User: The target is a STAS domain-containing protein from Bacillales, and the binder is a nanobody. How does the starting design sit?

Target: MDYEKEIERLKARIEECEQIIKETSVPIISSIVENTILVPVVGYAGSERFELIRTRVLEYLDTNRHVNCAVFDFTGADLNKAKDAQLNVLAMELDMLNSTLKLMGVRPISVGFNPHIVRQIVAAGIQMEFESYINFRSALKVLLKEEGRSLSTI

Starting nanobody: QVQLVESGGGLVQAGGSLRLSCAASGFTSSNAFIRWYRQAPGKEREWVAAIDLEEDSLYYADSVKGRFTISRDNAKNTVYLQMNSLKPEDTAVYYCNVVTLIGVFTPEEYWGQGTQVTVSA

This is the structural model for those sequences.
Amino acid sequence: MDYEKEIERLKARIEECEQIIKETSVPIISSIVENTILVPVVGYAGSERFELIRTRVLEYLDTNRHVNCAVFDFTGADLNKAKDAQLNVLAMELDMLNSTLKLMGVRPISVGFNPHIVRQIVAAGIQMEFESYINFRSALKVLLKEEGRSLSTI
Amino acid sequence: QVQLVESGGGLVQAGGSLRLSCAASGFTSSNAFIRWYRQAPGKEREWVAAIDLEEDSLYYADSVKGRFTISRDNAKNTVYLQMNSLKPEDTAVYYCNVVTLIGVFTPEEYWGQGTQVTVSA
């Protein structure tokens, strides 16, 4: 058995699995609002997940330059496992995502946070500089109103 | 319009107590928070305590837990900060802050002018 060939095969398989995980864990969906994408976040949303989100979205934006708004939907995300000490980390990760997209000329919007977590962040005086709404429907109402449209016209 | 009037500051000896008042109006409590900050000379403003006016949840910085207590009197639109077992390091200008979440989670902040608290050794 040639162990060097087997090692290279296993490395290639690991790379393949990592790419599949990246692509399947950060879906990017075109929305009915032009130049706006929807990015659902499902499951655990720790620092590694936010790094995947940033990487995948930046790659998408590089090949889809018409996009000027990204809506991140945290409705399915497991943010409630965070202890109080981790609220600062969550706020920092959201700020980093927001700042990165703004530098790209892309308006970042968050939806679907547990309202209790947001209220804890605000109460503790943690900086929150991220445009957010209760859910995607609420964000759509704002975006369509800015274009002079309504949900009834779609 | 949001109006904030702070009072109750003064000079007190270490181990003593003071009660600060924040009379705050012009907002709805369903999405509002009253927060206390303090700023010592030459230092950055520091968060001290907060109340979520919708949920009646109380929050305290570790440095003041067990010594400071927030309470409210809805009839007077007033939030109190009871400060017990005061230490010289509690010396600062104390600010009342109102944060409202307009539209969902877009915060707006309003600040009072502050009240001086001086704790002598």

Model: It covers a short target helix and neighboring loops. Numbering runs sequentially along each chain. The binder's D52, E54 and E55 form salt bridges with target R119, and N31 hydrogen-bonds to it. Binder F33, R35, W47, A50 and Y59 surround target A123, with R35 and W47 hydrogen-bonding to the backbone of V122 and A123, respectively. In CDR3, V104 meets target I134, while F105 lies against V118, M128 and S132. All structures and binding effects here are computed predictions, not measurements.

User: What does F33H+L101V do to the binder?

Model: It is predicted to be strongly deleterious. F33 covers target R119, V122 and A123, while L101 only grazes the helix, and the variant has no reliable placement. Polar histidine may suit that surface poorly, though either mutation could be responsible.

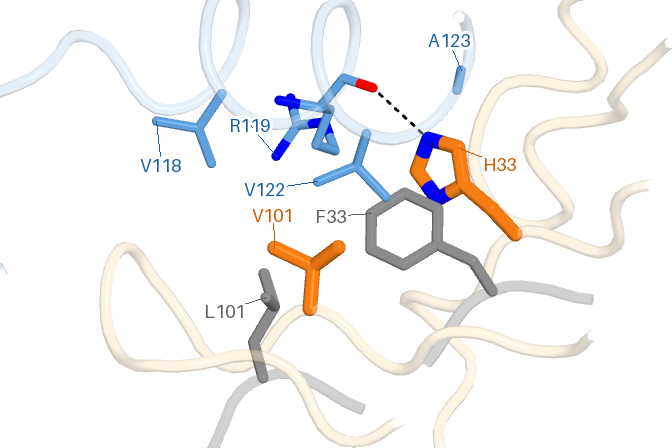
F33H+L101V near target V118, R119, V122 and A123, with old side chains gray, new ones orange and target residues blue. The close-ups each come from a single predicted structure, whose polar contacts are dashed; the text follows the consensus of the predictions, so the two can differ.

User: And S29L+S30E+E55Y+S57P?

Model: Predicted binding is much weaker, and the model cannot settle on an arrangement. The three serines have no lasting target contact, whereas E55 pairs with target R119. Proline could distort CDR2, but no single cause is isolated.

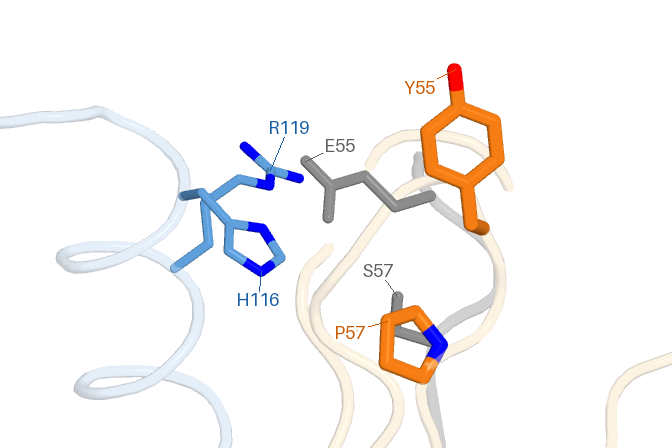
E55Y and S57P, overlaid on the earlier pose, near target H116 and R119.

User: What about L101H alone?

Model: It underperforms badly in silico. L101 only brushes target R119 and V122, yet with histidine the docking becomes uncertain. Such light contacts don't explain so large an effect.

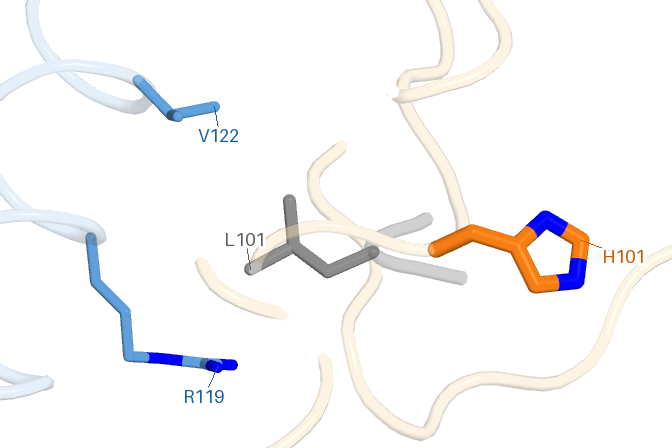
L101H beside target R119 and V122.

User: How does F33H+R35S+E54Q+Y59N fare?

Model: This variant is far less likely to bind, by the model, and finds no dependable position. It alters three side chains around target A123, including the one that hydrogen-bonds to V122, and removes a charge facing R119. Any of these could matter.

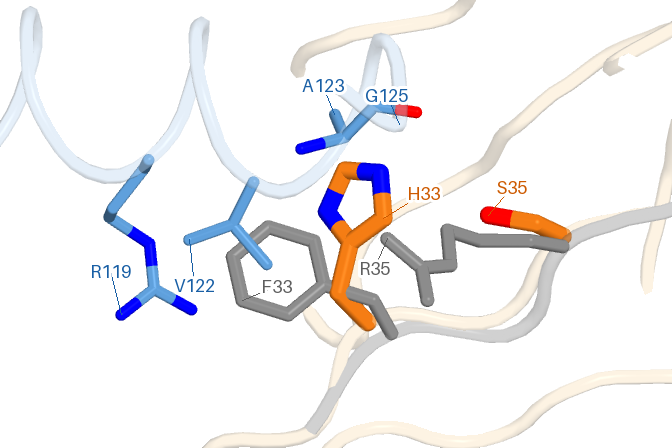
F33H and R35S, overlaid on the earlier pose, near target R119, V122 and A123.

User: What happens with S29T+T100I?

Model: The pair is predicted to be beneficial and becomes the working design. Neither position holds a steady target contact before or after, so the contacts don't explain it. An effect on the shape of CDR1 or CDR3 is possible.

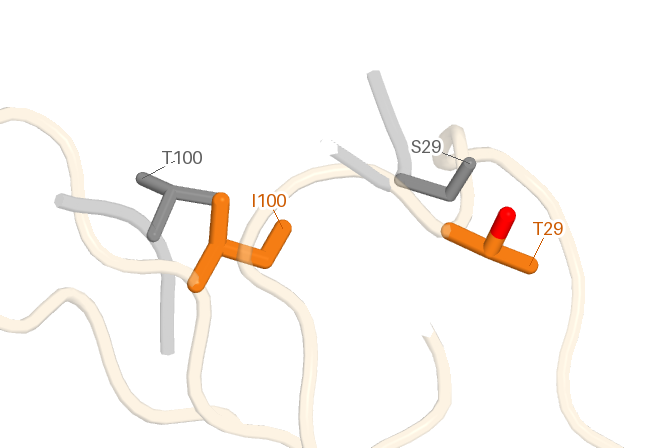
S29T+T100I, with no target residue close enough to draw.

User: And F105P on that background?

Model: It is expected to reduce affinity sharply. F105 rests against target F113, V118, M128 and S132, while proline only skims F130 and S132. This largely hydrophobic patch probably needs a bulky side chain, and proline may also bend the loop.

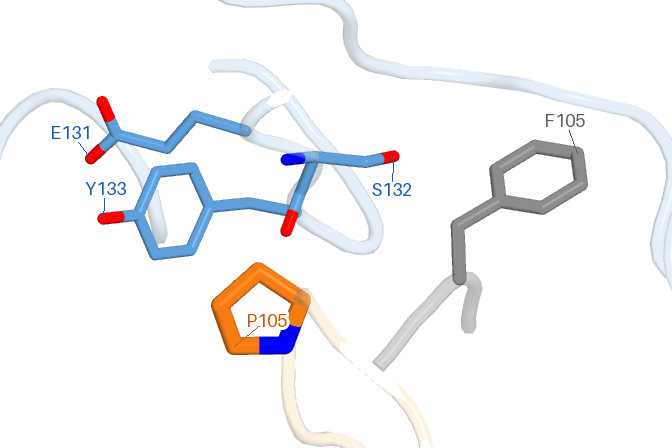
F105P near target E131, S132 and Y133, with the old binder overlaid on the new pose.

User: What comes of A50D+E54Q?

Model: Predicted binding is far weaker, with no trustworthy complex. A50 sits against target A123, where a carboxylate would plausibly be crowded and poorly solvated. Glutamine also cannot keep E54's salt bridge to R119, so both mutations are suspects.

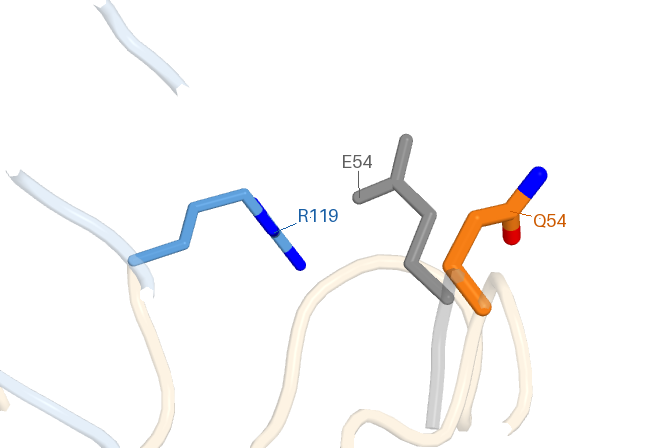
E54Q, overlaid on the earlier pose, beside target R119.

User: How about D52N?

Model: It underperforms in silico. The salt bridge to target R119 dwindles to a faint contact, and N31's hydrogen bond and E54's salt bridge go too. New contacts from E55 to R119 and F105 to I121 don't compensate. Since asparagine is similar in size, D52's charge probably holds the arginine in place for its other partners.

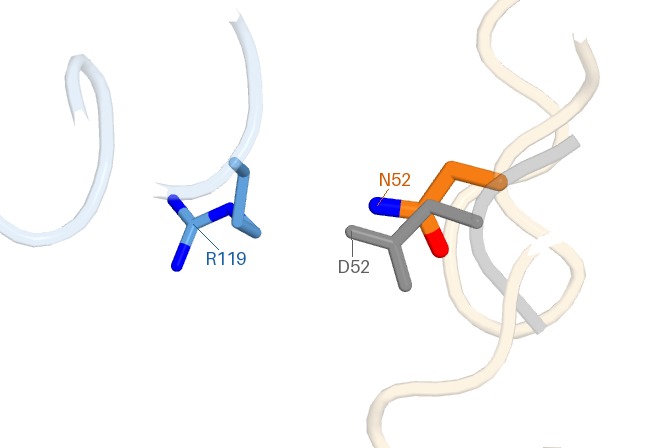
D52N beside target R119.

User: What does F33L+E54S+T106S+E109Q give?

Model: It is predicted to be deleterious. Of F33's three target partners, leucine keeps only A123. S54 scarcely reaches R119, and N31's hydrogen bond disappears, although R35 gains contact with V122 and L101 with R119. Positions 106 and 109 contribute little contact either way, so a looser hold on R119 is the likeliest explanation.

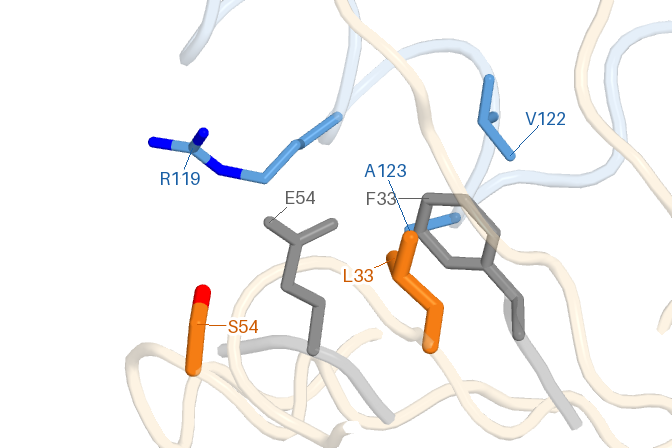
F33L and E54S near target R119, V122 and A123.

User: And D52E+F105T?

Model: The variant is much less likely to bind, by the model, and its placement is unresolved. Glutamate keeps the charge facing target R119 but may be too long, while threonine seems too small for the patch F105 covers. Their effects cannot be separated.

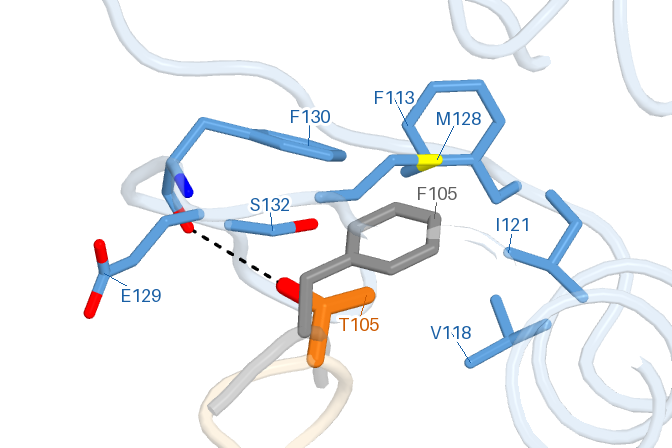
F105T near target F113, V118, M128 and S132.

User: What about A32F+F33Y+R35V+Y59R?

Model: These mutations are expected to reduce affinity greatly, and no convincing binding mode emerges. Valine cannot make R35's hydrogen bond to target V122, and arginine replaces a ring lying against A123. Added bulk at 32 and 33 might also crowd R119.

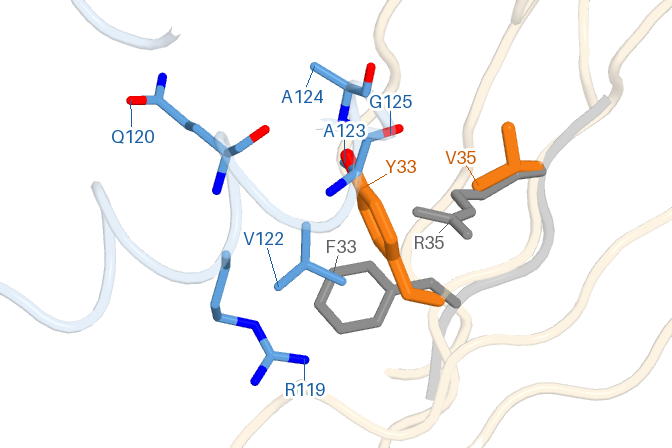
F33Y and R35V, overlaid on the earlier pose, near target R119, V122 and A123.

User: How does Y59D do?

Model: Predicted binding is weaker. Tyrosine leans on target A123, whereas aspartate just brushes A124, and F105's added contact with I121 doesn't make up for it. A short, charged side chain is probably poor cover for alanine's methyl group.

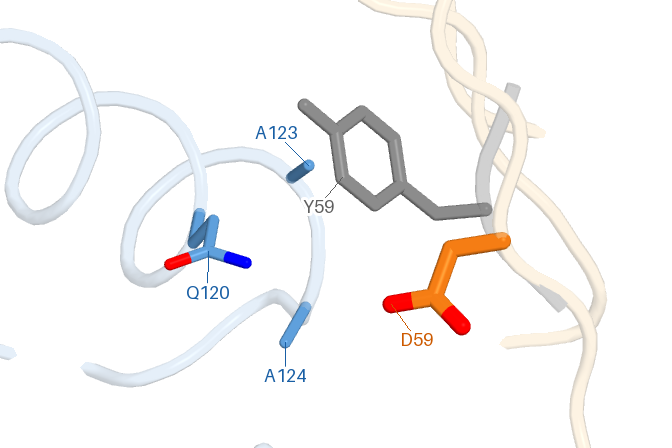
Y59D near target Q120, A123 and A124.

User: And N31P+E54L?

Model: The pair underperforms in silico. Proline loses N31's hydrogen bond to target R119, and leucine still touches that arginine but cannot form a salt bridge. V99 also loses contact with V122. Nonpolar contact seems insufficient to replace both polar interactions.

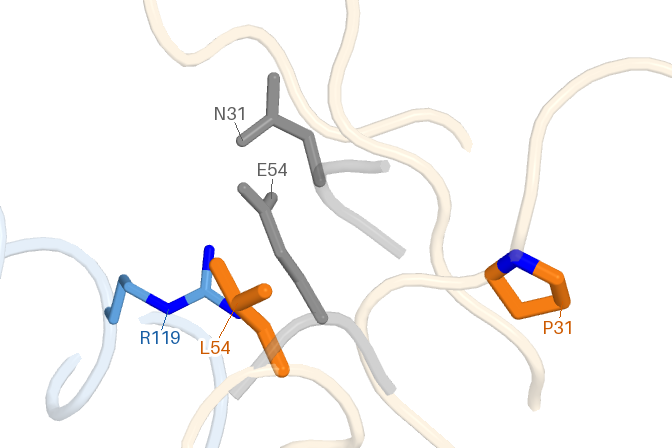
N31P+E54L beside target R119.

User: What follows from D52Y+E55S+V104A+T106D?

Model: The combination is predicted to be highly deleterious, and the model cannot place it reliably. It removes two acids paired with target R119 and shortens V104, which lies along S132, Y133 and I134. Losing D52's charge fits the D52N result, but the other mutations may contribute.

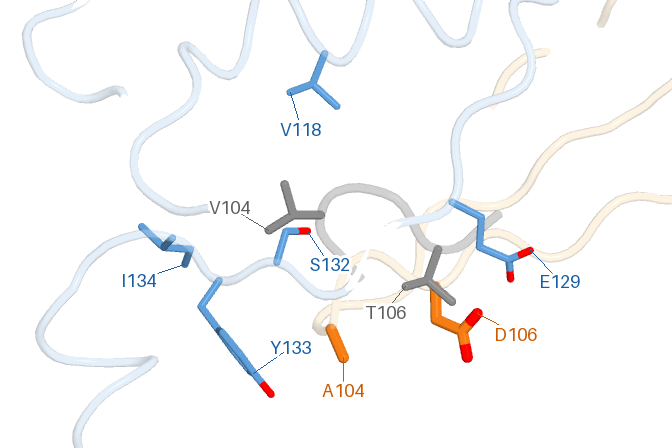
V104A and T106D, overlaid on the earlier pose, near target S132, Y133 and I134.

User: What does P107L do?

Model: It is expected to enhance affinity and joins the working design. Proline only grazes target M128, whereas leucine settles against V122. F105 gains contact with I121, while V99 and L101 lose theirs with V122. The longer hydrophobic side chain apparently takes over covering that valine.

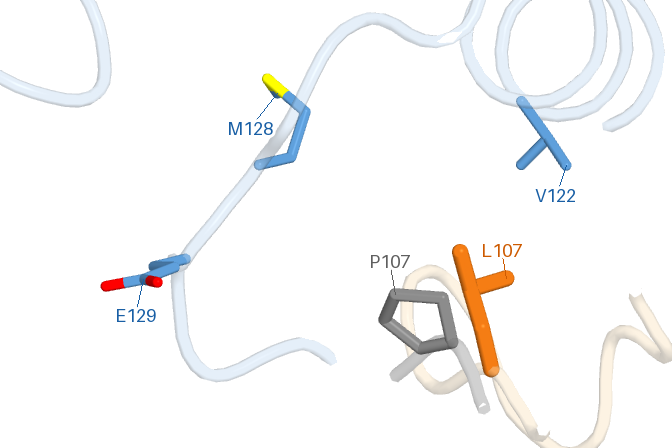
P107L near target V122, M128 and E129.

User: And E55Y+V99A+L101G+I102K?

Model: This variant outperforms the working design in silico and replaces it. Y55 trades a salt bridge for close contact with target R119, plausibly because aromatic rings pair well with arginine. A99 and G101 give up contacts with V122 and V118, respectively, and position 102 still has no steady partner. Meanwhile, V104 gains V118 and F105 gains S132, so CDR3 may sit more snugly. No mutation earns individual credit, but E55Y alone seems unlikely to explain the earlier four-mutation variant's poor showing.

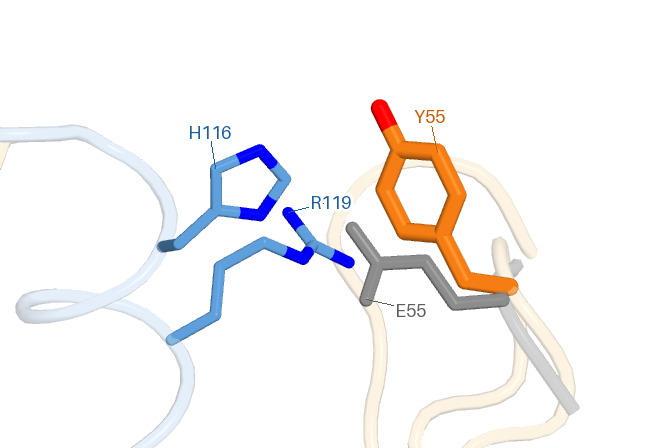
E55Y near target H116 and R119.

User: Which design is best overall?

Model: That last one, which carries S29T+E55Y+V99A+T100I+L101G+I102K+P107L. Its predicted binding is much stronger than the starting design's, though confidence in the modeled interface is only moderate.

Final nanobody: QVQLVESGGGLVQAGGSLRLSCAASGFTTSNAFIRWYRQAPGKEREWVAAIDLEYDSLYYADSVKGRFTISRDNAKNTVYLQMNSLKPEDTAVYYCNVAIGKGVFTLEEYWGQGTQVTVSA

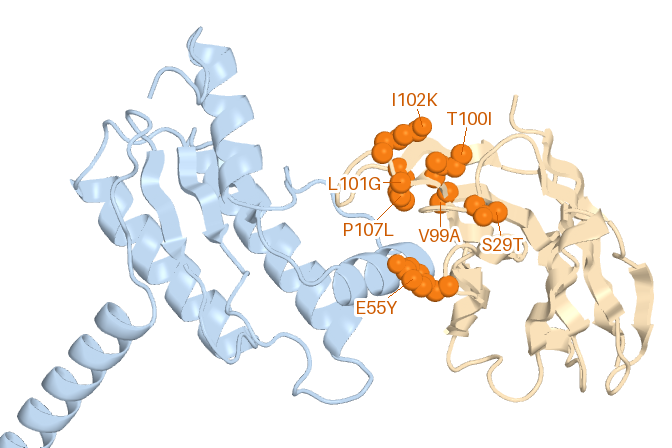
The final complex, with the target pale blue, the binder pale orange and side chains that differ from the start as orange spheres.

User: What does this target want from a binder?

Model: The predictions favor surrounding target R119 with an aspartate at binder position 52, an acid at 54 and a hydrogen-bonding partner at 31, while 55 can be aromatic. Around target V122 and A123, they favor rings at 33 and 59, a small residue at 50, backbone hydrogen bonds from R35 and W47, and leucine at 107. Much of that support comes from combined mutations, and W47 is never varied. The patch around target F113, V118, I121 and M128 suits a large hydrophobic residue such as F105, with V104 alongside reaching I134.

The clearest things to avoid are neutralizing D52, putting aspartate at 59 or proline at 105, and introducing histidine at 101, even though glycine is accepted there in combination.